Target, a tail protein from an unclassified Caudoviricetes phage: MMRGALKTALWPLQQAIYQRLANDPVINQMVTGVYDEVEESAKLPYIQIGDDTVNPYDTKTNYGEQITVTLHAWSEGPGKTEIKRIMDAILQALTAAPLTIPGFTVEGIEREFLETLNEGRAYHGICRFRVYIKQ

Starting design, a 72-residue minibinder: RDMLDYLEEAAEDMRRAVEERDGEARDEVEYVYGDSRHFLKHSRRLSPERRERAERYVEEFERLKEEMERLR

Folding the sequences together gives this model.
């Protein structure tokens, strides 16, 4: 039984991810903030919600989406300990319990890509996840 | 390695994928294009030289993305 016109989970998924990260007590102890846009006054370390992509994930009975979301962590160090701990905290916060998105069913989330980059006096962590969602 | 090294290696891989007509690399081109644009948005903390190099990668990935679309 279809619910009418197609919709996308892009915005509500971003909201759910933001809430999960911003309200996580471990992350709150590690970073100055979680941002979709980084203000000029923001201090390291922080997490920025990056770009996403959407591909169809339809079944015979449901319309669905596969959404990739990239998260960027930034740390001043010293060394890679802080950035790696932040990346692990992100992974745990997003996978510890199912995400809830009103009007959608989240079927799963998979770690797609994690990497730590050395940017001189700062470290950059890329965390990419693939989320499977039906409507 | 750093972000520019990451982008250069990705560019080499994507140039090869286009040359070999490997359509399975479409998602990767999208991801690295997004990563390169994110690097530019963060450029206020990076040297002008590193920002200029990232701009060149964004342009290259945009061209490679267009070429990958033609393989459909």
């Amino acid at each position: 039984m279809m619910r009418g016109a197609l919709k996308t989970a892009l915005w509500p998924l971003q909201q759910a991810i933001y809430q999960r990260l911003a309200n996580d007590p471990v992350i709150n102890q590690m970073v100055t903030g979680v941002y979709d846009e980084v203000e000029e006054s923001a201090k390291l370390p922080y997490i920025q919600i990056g770009d996403d992509t959407v591909n169809p994930y339809d079944t015979k009975t449901n319309y669905g989406e596969q959404i990739t979301v990239t998260l960027h962590a930034w740390s001043e160090g010293p060394g890679k300990t802080e950035i790696k701990r932040i990346m692990d905290a992100i992974l745990q916060a997003l996978t510890a319990a199912p995400l809830t998105i009103p009007g959608f069913t989240v079927e799963g989330i998979e770690r797609e890509f994690l990497e730590t980059l050395n940017e001189g006096r700062a470290y950059h962590g890329i965390c990419r996840f693939r989320v499977y969602i039906k409507q | 390695r750093d972000m520019l090294d990451y982008l250069e290696e990705a560019a080499e891989d994507m140039r090869r994928a286009v040359e070999e007509r490997d359509g399975e690399a479409r998602d990767e081109v999208e991801y690295v294009y997004g990563d390169s644009r994110h690097f530019l948005k963060h450029s206020r903390r990076l040297s002008p030289e590193r920002r200029e190099r990232a701009e060149r990668y964004v342009e290259e990935f945009e061209r490679l993305k267009e070429e990958m679309e033609r393989l459909r």

The site was a face of target strands with adjoining loops, where hydrophobic Phe113, Leu117 and Ile126 and aromatic Trp74 lay among many polar and charged residues. The starting binder met it mainly through helix 2 and its N-terminal end. All structures and binding changes here are computational predictions, not observations.

## Design 1: D2T, G34S, R50E

Binder Asp2, in the N-terminal loop, grazed target Leu117, Asn118 and Glu119. Gly34 in helix 2 grazed target Asp51, and Arg50 in helix 3 formed a salt bridge with target Glu119. The substitutions were expected to leave binding about unchanged, so the start remained the working design. Ser34 hydrogen-bonded to Asp51, while Thr2 stayed peripheral, Glu50 lost the bridge and binder His38 lost its packing against target Gln48. Gains and losses may have cancelled.

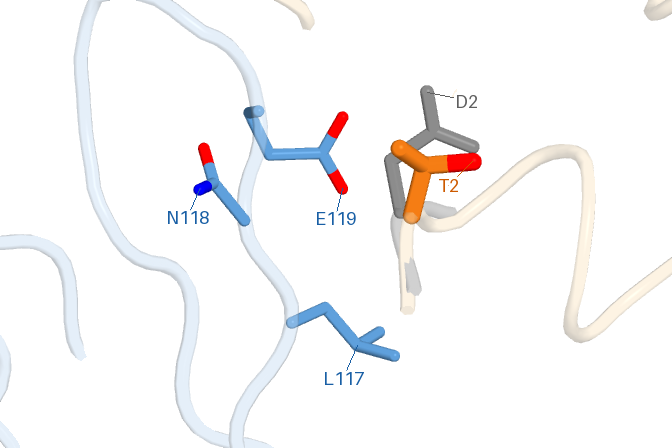
D2T beside target Leu117, Asn118 and Glu119, with the old side chain gray, the new one orange and target residues blue. The close-ups each come from a single predicted structure, whose polar contacts are dashed; the discussion ignores those that don't recur across predictions.

## Design 2: R1K, R45K, R50K

Binder Arg1 had a salt bridge to target Glu115 and a backbone hydrogen bond to Asn118. Arg45 in helix 2 had no stable contact, and Arg50 paired with target Glu119. Predicted binding suffered, and the substitutions were dropped. The binder could not be placed reliably. Lysine keeps arginine's charge but offers less reach and fewer hydrogen bonds, which may have mattered at Glu115.

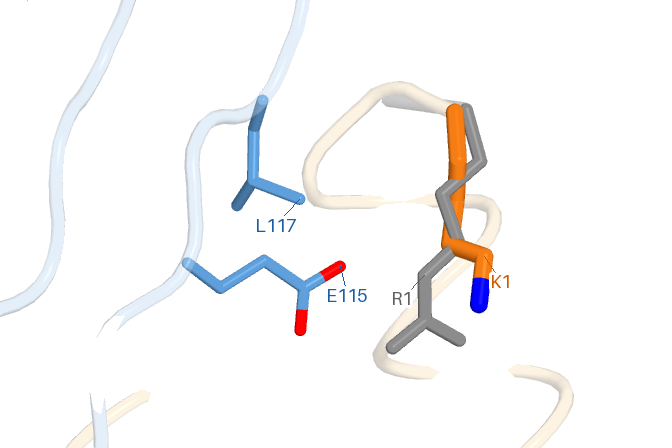
R1K near target Glu115 and Leu117, overlaid on the earlier pose.

## Design 3: Y31W, F39Y, L46Y

In helix 2, binder Tyr31 lay against target Thr68 and Arg128 and hydrogen-bonded to Glu112 and Arg130, while Phe39 rested on Glu119. Loop residue Leu46 had no lasting contact. The predicted outcome was a gain of affinity, and this became the working design.

Trp31 exchanged the tyrosine's hydrogen bonds for one to target Thr68 and packed against Thr68, Glu112 and Arg128. Tyr39 still rested on Glu119, Tyr46 made no stable contact, and binder His38 lost its hydrogen bond to target His72. The broader indole may have covered these side chains better, though its contribution was not isolated.

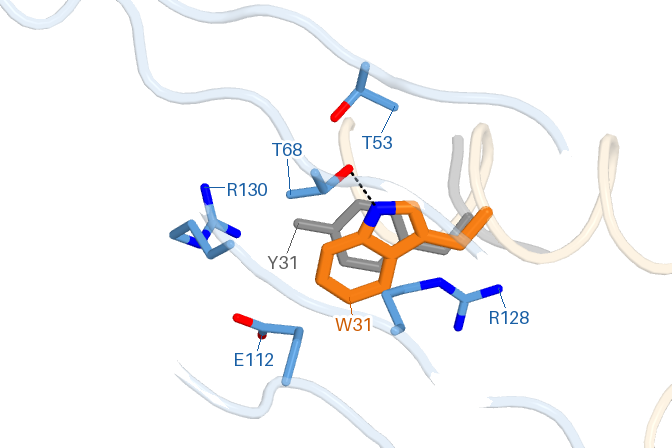
Y31W among target Thr68, Glu112, Arg128 and Arg130.

## Design 4: M3A, G34H, Y39F

Binder Met3 in helix 1 packed against target Leu117 and made a backbone hydrogen bond to Glu119. Gly34 skimmed target Asp51, and Tyr39 lay on Glu119. The substitutions were expected to weaken binding greatly and were discarded. No dependable pose emerged. Alanine offers little hydrophobic cover and histidine may have crowded Asp51, whereas Phe39 had been accommodated at the start.

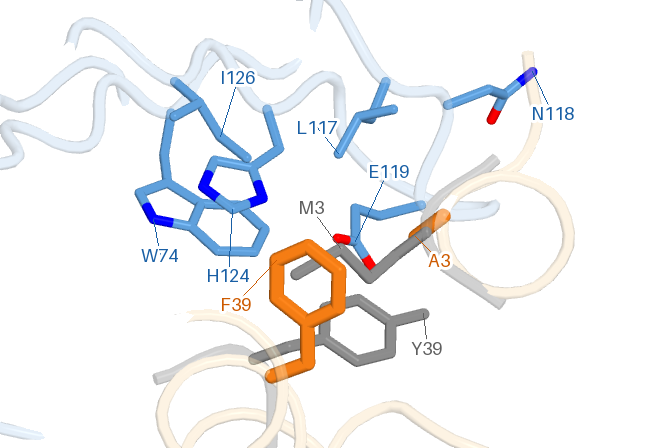
M3A and Y39F near target Trp74, Leu117, Glu119 and His124.

## Design 5: H38L, Y39K, R44Q

In helix 2, binder His38 lay against target Gln48 and His72 and hydrogen-bonded to Trp74. Tyr39 touched target Glu119, and Arg44 touched Glu40 and hydrogen-bonded to the target's Tyr46. Modelled binding fell sharply, and the working design stood. The pose was uncertain. Removing two rings that both pack and hydrogen-bond probably spoiled the fit to this partly polar surface.

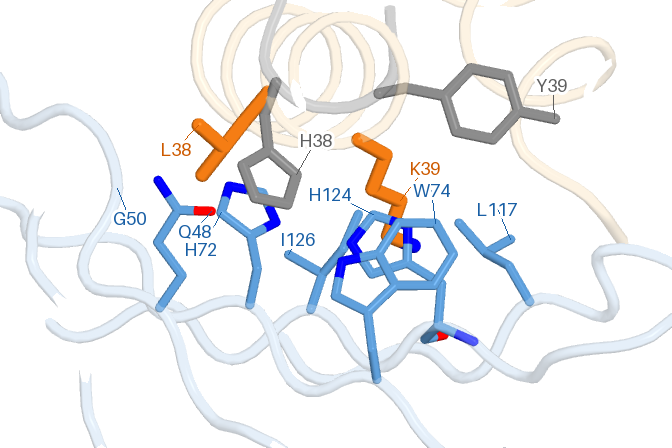
H38L and Y39K near target Gln48, His72 and Trp74, overlaid on the earlier pose.

## Design 6: E30D, W31F, D35N

In helix 2, binder Glu30 rested on target Thr53, Trp31 covered Thr68, Glu112 and Arg128, and Asp35 formed a salt bridge with Arg128. The prediction was a large loss of affinity, so nothing was kept. No reliable complex was obtained. Though conservative, the substitutions shortened one side chain, removed the indole's hydrogen-bond donor and neutralized Arg128's partner, and those costs may have added up.

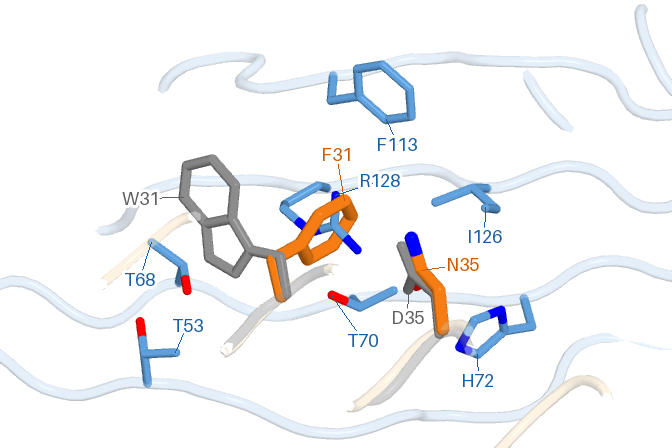
W31F and D35N near target Thr68 and Arg128, overlaid on the earlier pose.

## Design 7: Y6F, E30T, H42Q

Binder Tyr6 in helix 1 covered target Phe113, Leu117 and Ile126. Glu30 touched target Thr53, and His42 in helix 2 hydrogen-bonded to Gln48. Binding was expected to be far weaker, and the design was set aside. Its placement was doubtful, and the earlier contacts did not explain why, since phenylalanine can still pack and glutamine can still hydrogen-bond.

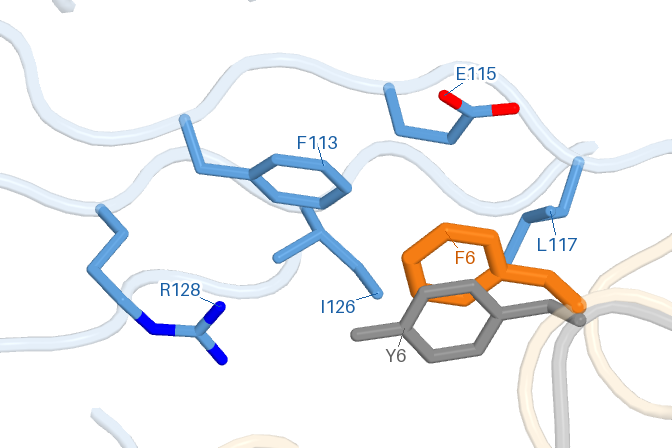
Y6F by target Phe113, Leu117 and Ile126, overlaid on the earlier pose.

## Design 8: G34S, R50K, A54L

Binder Gly34 brushed target Asp51, Arg50 paired with Glu119, and Ala54 in helix 3 had no stable contact. Predicted binding improved, making this the working design.

Ser34 packed against and hydrogen-bonded to target Asp51, Lys50 kept the salt bridge, and Leu54 stayed off the target. Binder Tyr39 gained packing and a hydrogen bond with target His124, and binder Tyr46 a hydrogen bond to Glu119. Binder Met3 lost its packing with target Leu117, and Arg37 its bridge to Asp51. A small hydroxyl plausibly suited Asp51, but Ser34 had brought no net gain in design 1, where position 50 turned acidic, so the combination seemed to matter.

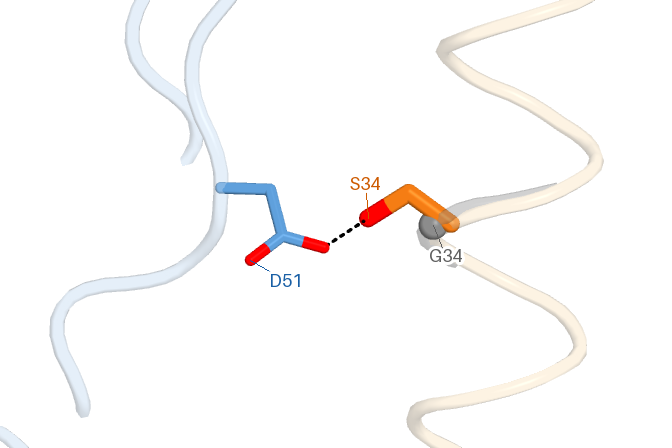
G34S beside target Asp51.

## Design 9: R1F, D35K, Y39T

Binder Arg1 and Asp35 formed salt bridges with target Glu115 and Arg128, respectively, and Tyr39 lay against Trp74 and His124. A large loss of affinity was predicted, and the substitutions were rejected. The pose was unresolved. Neither bridge could survive, lysine would likely repel Arg128, and threonine could hardly fill the ring's space.

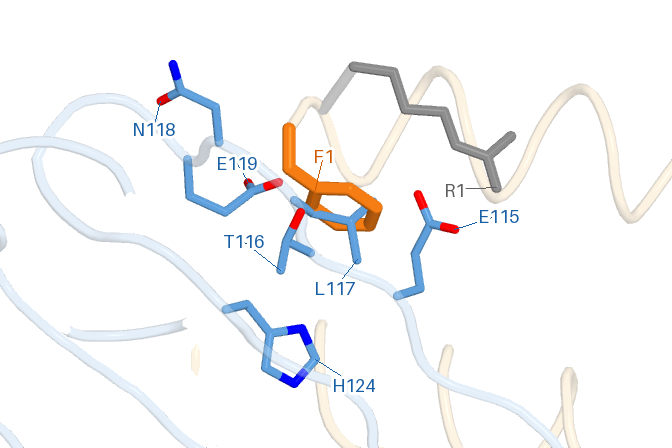
R1F near target Glu115 and Leu117, overlaid on the earlier pose.

## Design 10: Y6R, S34L, F61Y

Binder Tyr6 covered target Phe113, Leu117 and Ile126, Ser34 hydrogen-bonded to Asp51, and Phe61 in helix 3 had no lasting contact. The substitutions were expected to weaken binding severely and were not carried forward. No trustworthy pose was found. A charge on the hydrophobic patch and a bulky nonpolar group beside Asp51 were both plausible mismatches.

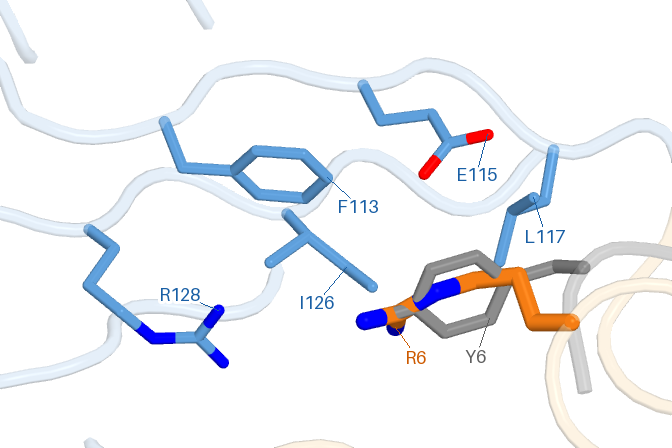
Y6R by target Phe113, Leu117 and Ile126.

## Design 11: R1E, D35S, R45E

Binder Arg1 paired with target Glu115 and Asp35 with Arg128, while Arg45 had no stable partner. Modelled binding suffered heavily, leaving the working design in place. The binder could not be positioned with confidence. Glu1 probably faced repulsion from Glu115, and Ser35 could not balance the charge of Arg128.

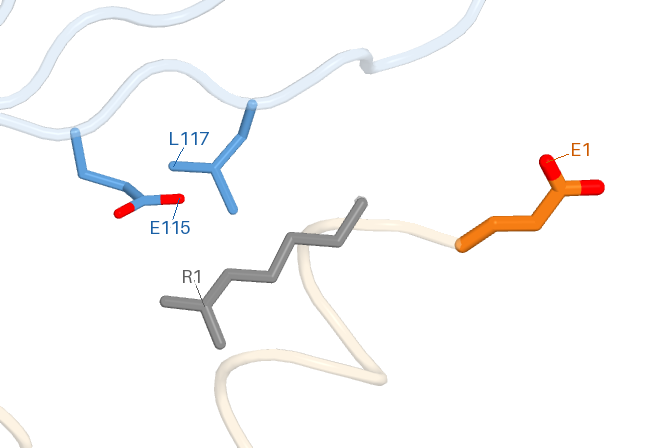
R1E near target Glu115 and Leu117, overlaid on the earlier pose.

## Design 12: Y39H, K41H, R44S

In helix 2, binder Tyr39 packed against target Trp74 and His124 and hydrogen-bonded to the latter. Lys41 grazed target Glu37, and Arg44 formed a salt bridge with Glu40. The predicted outcome was far lower affinity, and the design was dropped. Its pose was unreliable. His39 may have been too short, and the other substitutions removed positive charge facing acidic residues.

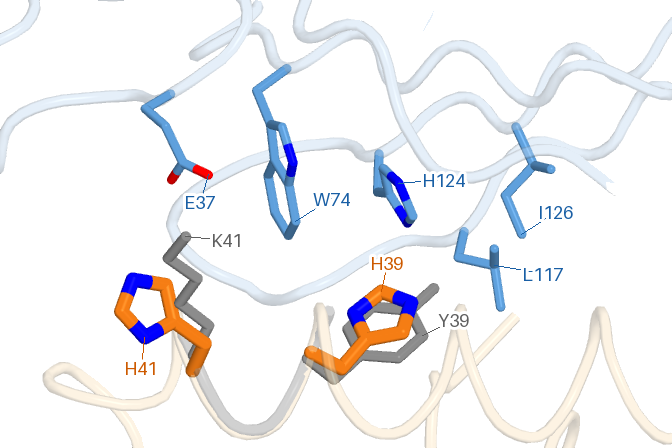
Y39H and K41H near target Glu37, Trp74 and His124, overlaid on the earlier pose.

## Design 13: D2T, W31Y, Y46L

Binder Asp2 skimmed the target around Asn118, Trp31 packed against and hydrogen-bonded to Thr68, and Tyr46 hydrogen-bonded to Glu119. Binding was expected to weaken greatly, so none of these was kept. No dependable complex emerged. Thr2 had been tolerated in design 1, which cast suspicion on the two reversions to starting residues without separating them.

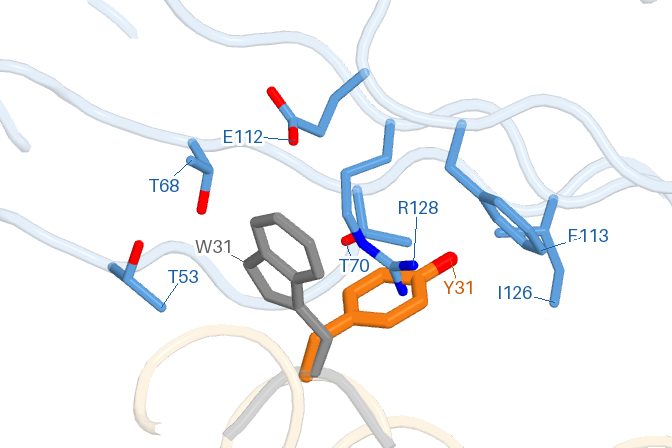
W31Y near target Thr68, Glu112 and Arg128, overlaid on the earlier pose.

## Design 14: E19A, V32G, E59R

Binder Glu19, Val32 and Glu59, in helices 1, 2 and 3 respectively, had no stable contact with the target. Predicted binding improved, and this became the working design. The new residues also stayed off the target, but binder Arg45 now packed against target Trp74. Direct contacts did not explain the gain, which may have reflected shifted helix packing or the binder's reduced negative charge.

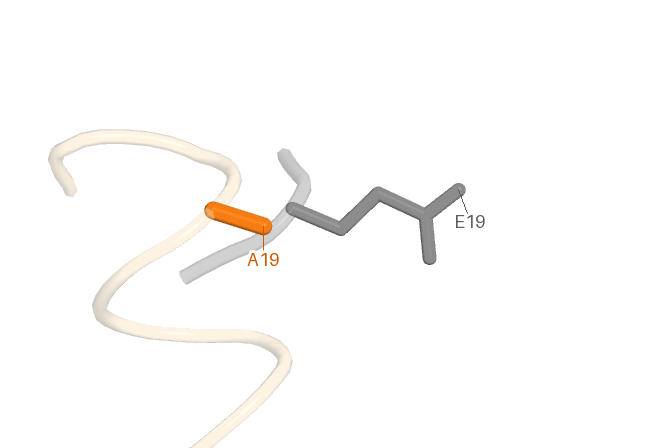
E19A, with no target residue close enough to be drawn.

## Design 15: M3N, D35Y, H38T

The backbone of binder Met3 hydrogen-bonded to target Glu119, Asp35 paired with Arg128, and His38 lay against His72 while hydrogen-bonding to Trp74. The prediction was a steep loss of affinity, and the substitutions were discarded. The pose was uncertain. Tyrosine could not supply the salt bridge, and threonine probably lacked the reach of His38.

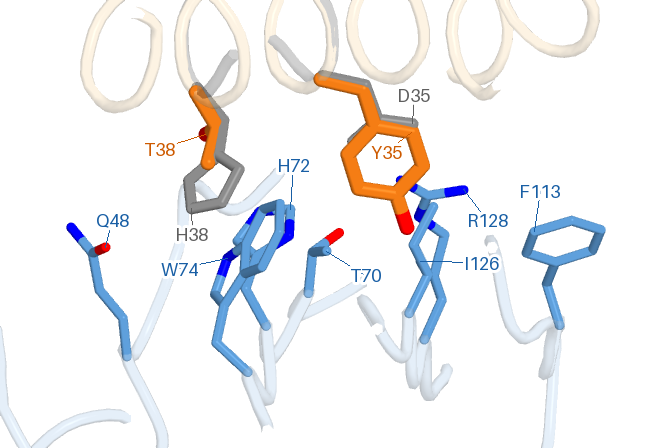
D35Y and H38T near target His72, Trp74 and Arg128, overlaid on the earlier pose.

## Design 16: R1Q, D27K, D35N

Binder Asp27 in helix 2 hydrogen-bonded to target Thr53 and Asn55 and formed a salt bridge with Arg130. Arg1 and Asp35 paired with target Glu115 and Arg128. Much weaker binding was expected, and the working design stood. No reliable placement was found. Neutral amides likely made poor substitutes for charged partners, and Lys27 would have faced a like charge.

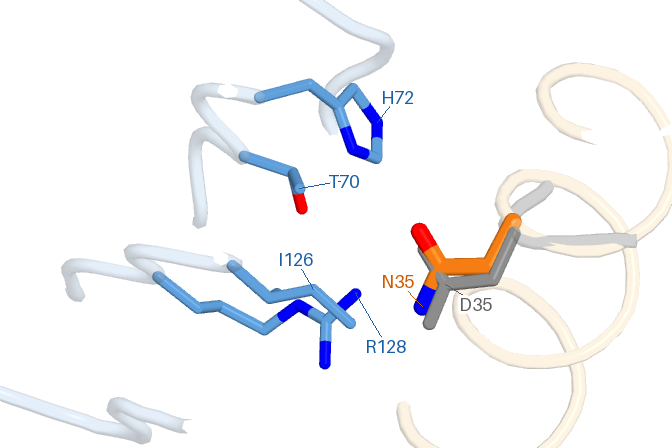
D35N near target His72 and Arg128, overlaid on the earlier pose.

## Design 17: R26L, W31A, H38Q

Binder Arg26 in helix 2 brushed target Asn55, Trp31 covered Thr68, Glu112 and Arg128, and His38 met His72 and Trp74. Modelled binding dropped sharply, and the design was rejected. Its pose remained unresolved. Losing both rings probably removed much of the helix's packing surface.

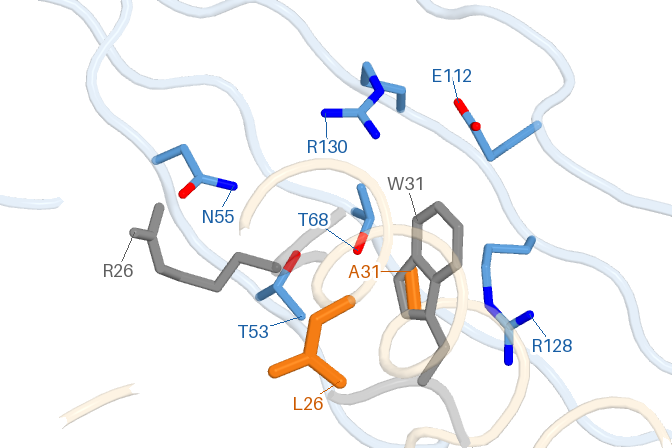
W31A and R26L near target Asn55, Thr68 and Arg128, overlaid on the earlier pose.

## Design 18: R1L, S34D, R45H

Binder Arg1 paired with target Glu115, Ser34 hydrogen-bonded to Asp51, and Arg45 lay against Trp74. The predicted outcome was a large loss of affinity, so nothing was kept. Leu1 retained the backbone hydrogen bond to target Asn118 and packed against Glu115 and Leu117, but without the salt bridge. Asp34 pressed a like charge against Asp51, and His45 had no stable contact. Repulsion and lost interactions probably acted together.

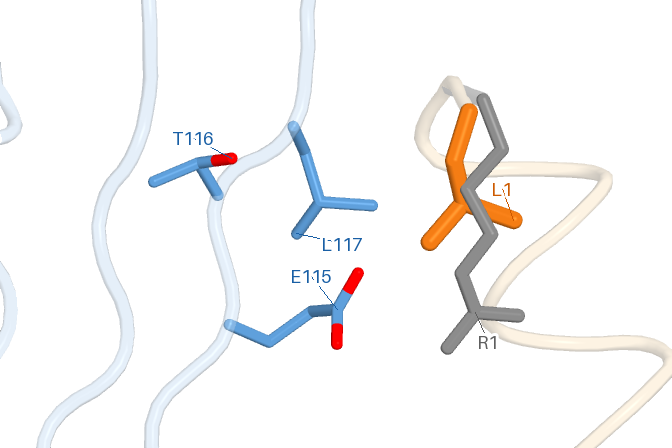
R1L beside target Glu115, Thr116 and Leu117.

## Final design

Design 14 was the best overall: RDMLDYLEEAAEDMRRAVAERDGEARDEVEWGYSDSRHYLKHSRRYSPEKRERLERYVREFERLKEEMERLR

It carried E19A, Y31W, V32G, G34S, F39Y, L46Y, R50K, A54L and E59R. It was predicted to bind far better than the start, and its interface was modelled with confidence.

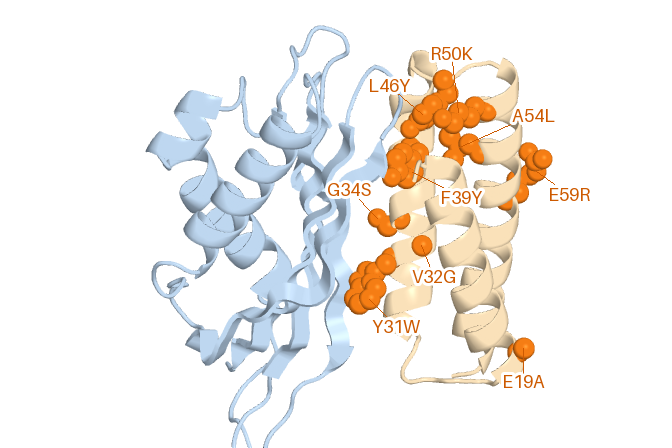
The final complex, with the target pale blue, the binder pale orange and side chains that differ from the start as orange spheres.

## What the predictions favored

Because substitutions always came in groups, preferences at single positions remained inferences. The predictions favored rings across the target's strands: binder Tyr6 on the Phe113, Leu117 and Ile126 patch, Trp31 over Thr68, Glu112 and Arg128, His38 by His72 and Trp74, and Tyr39 by Trp74 and His124.

They also favored matched charges, with binder Arg1 facing target Glu115, Asp27 facing Arg130, Asp35 facing Arg128 and Arg44 facing Glu40. A small hydroxyl at binder position 34 suited target Asp51. Binder His42, Arg45 and Tyr46 added contacts with target Gln48, Trp74 and Glu119, respectively.

The changes to avoid, by these predictions, were shrinking the interface rings, neutralizing or reversing the paired charges, and placing bulk or an acid beside target Asp51. Even conservative swaps at the interface often accompanied large predicted losses.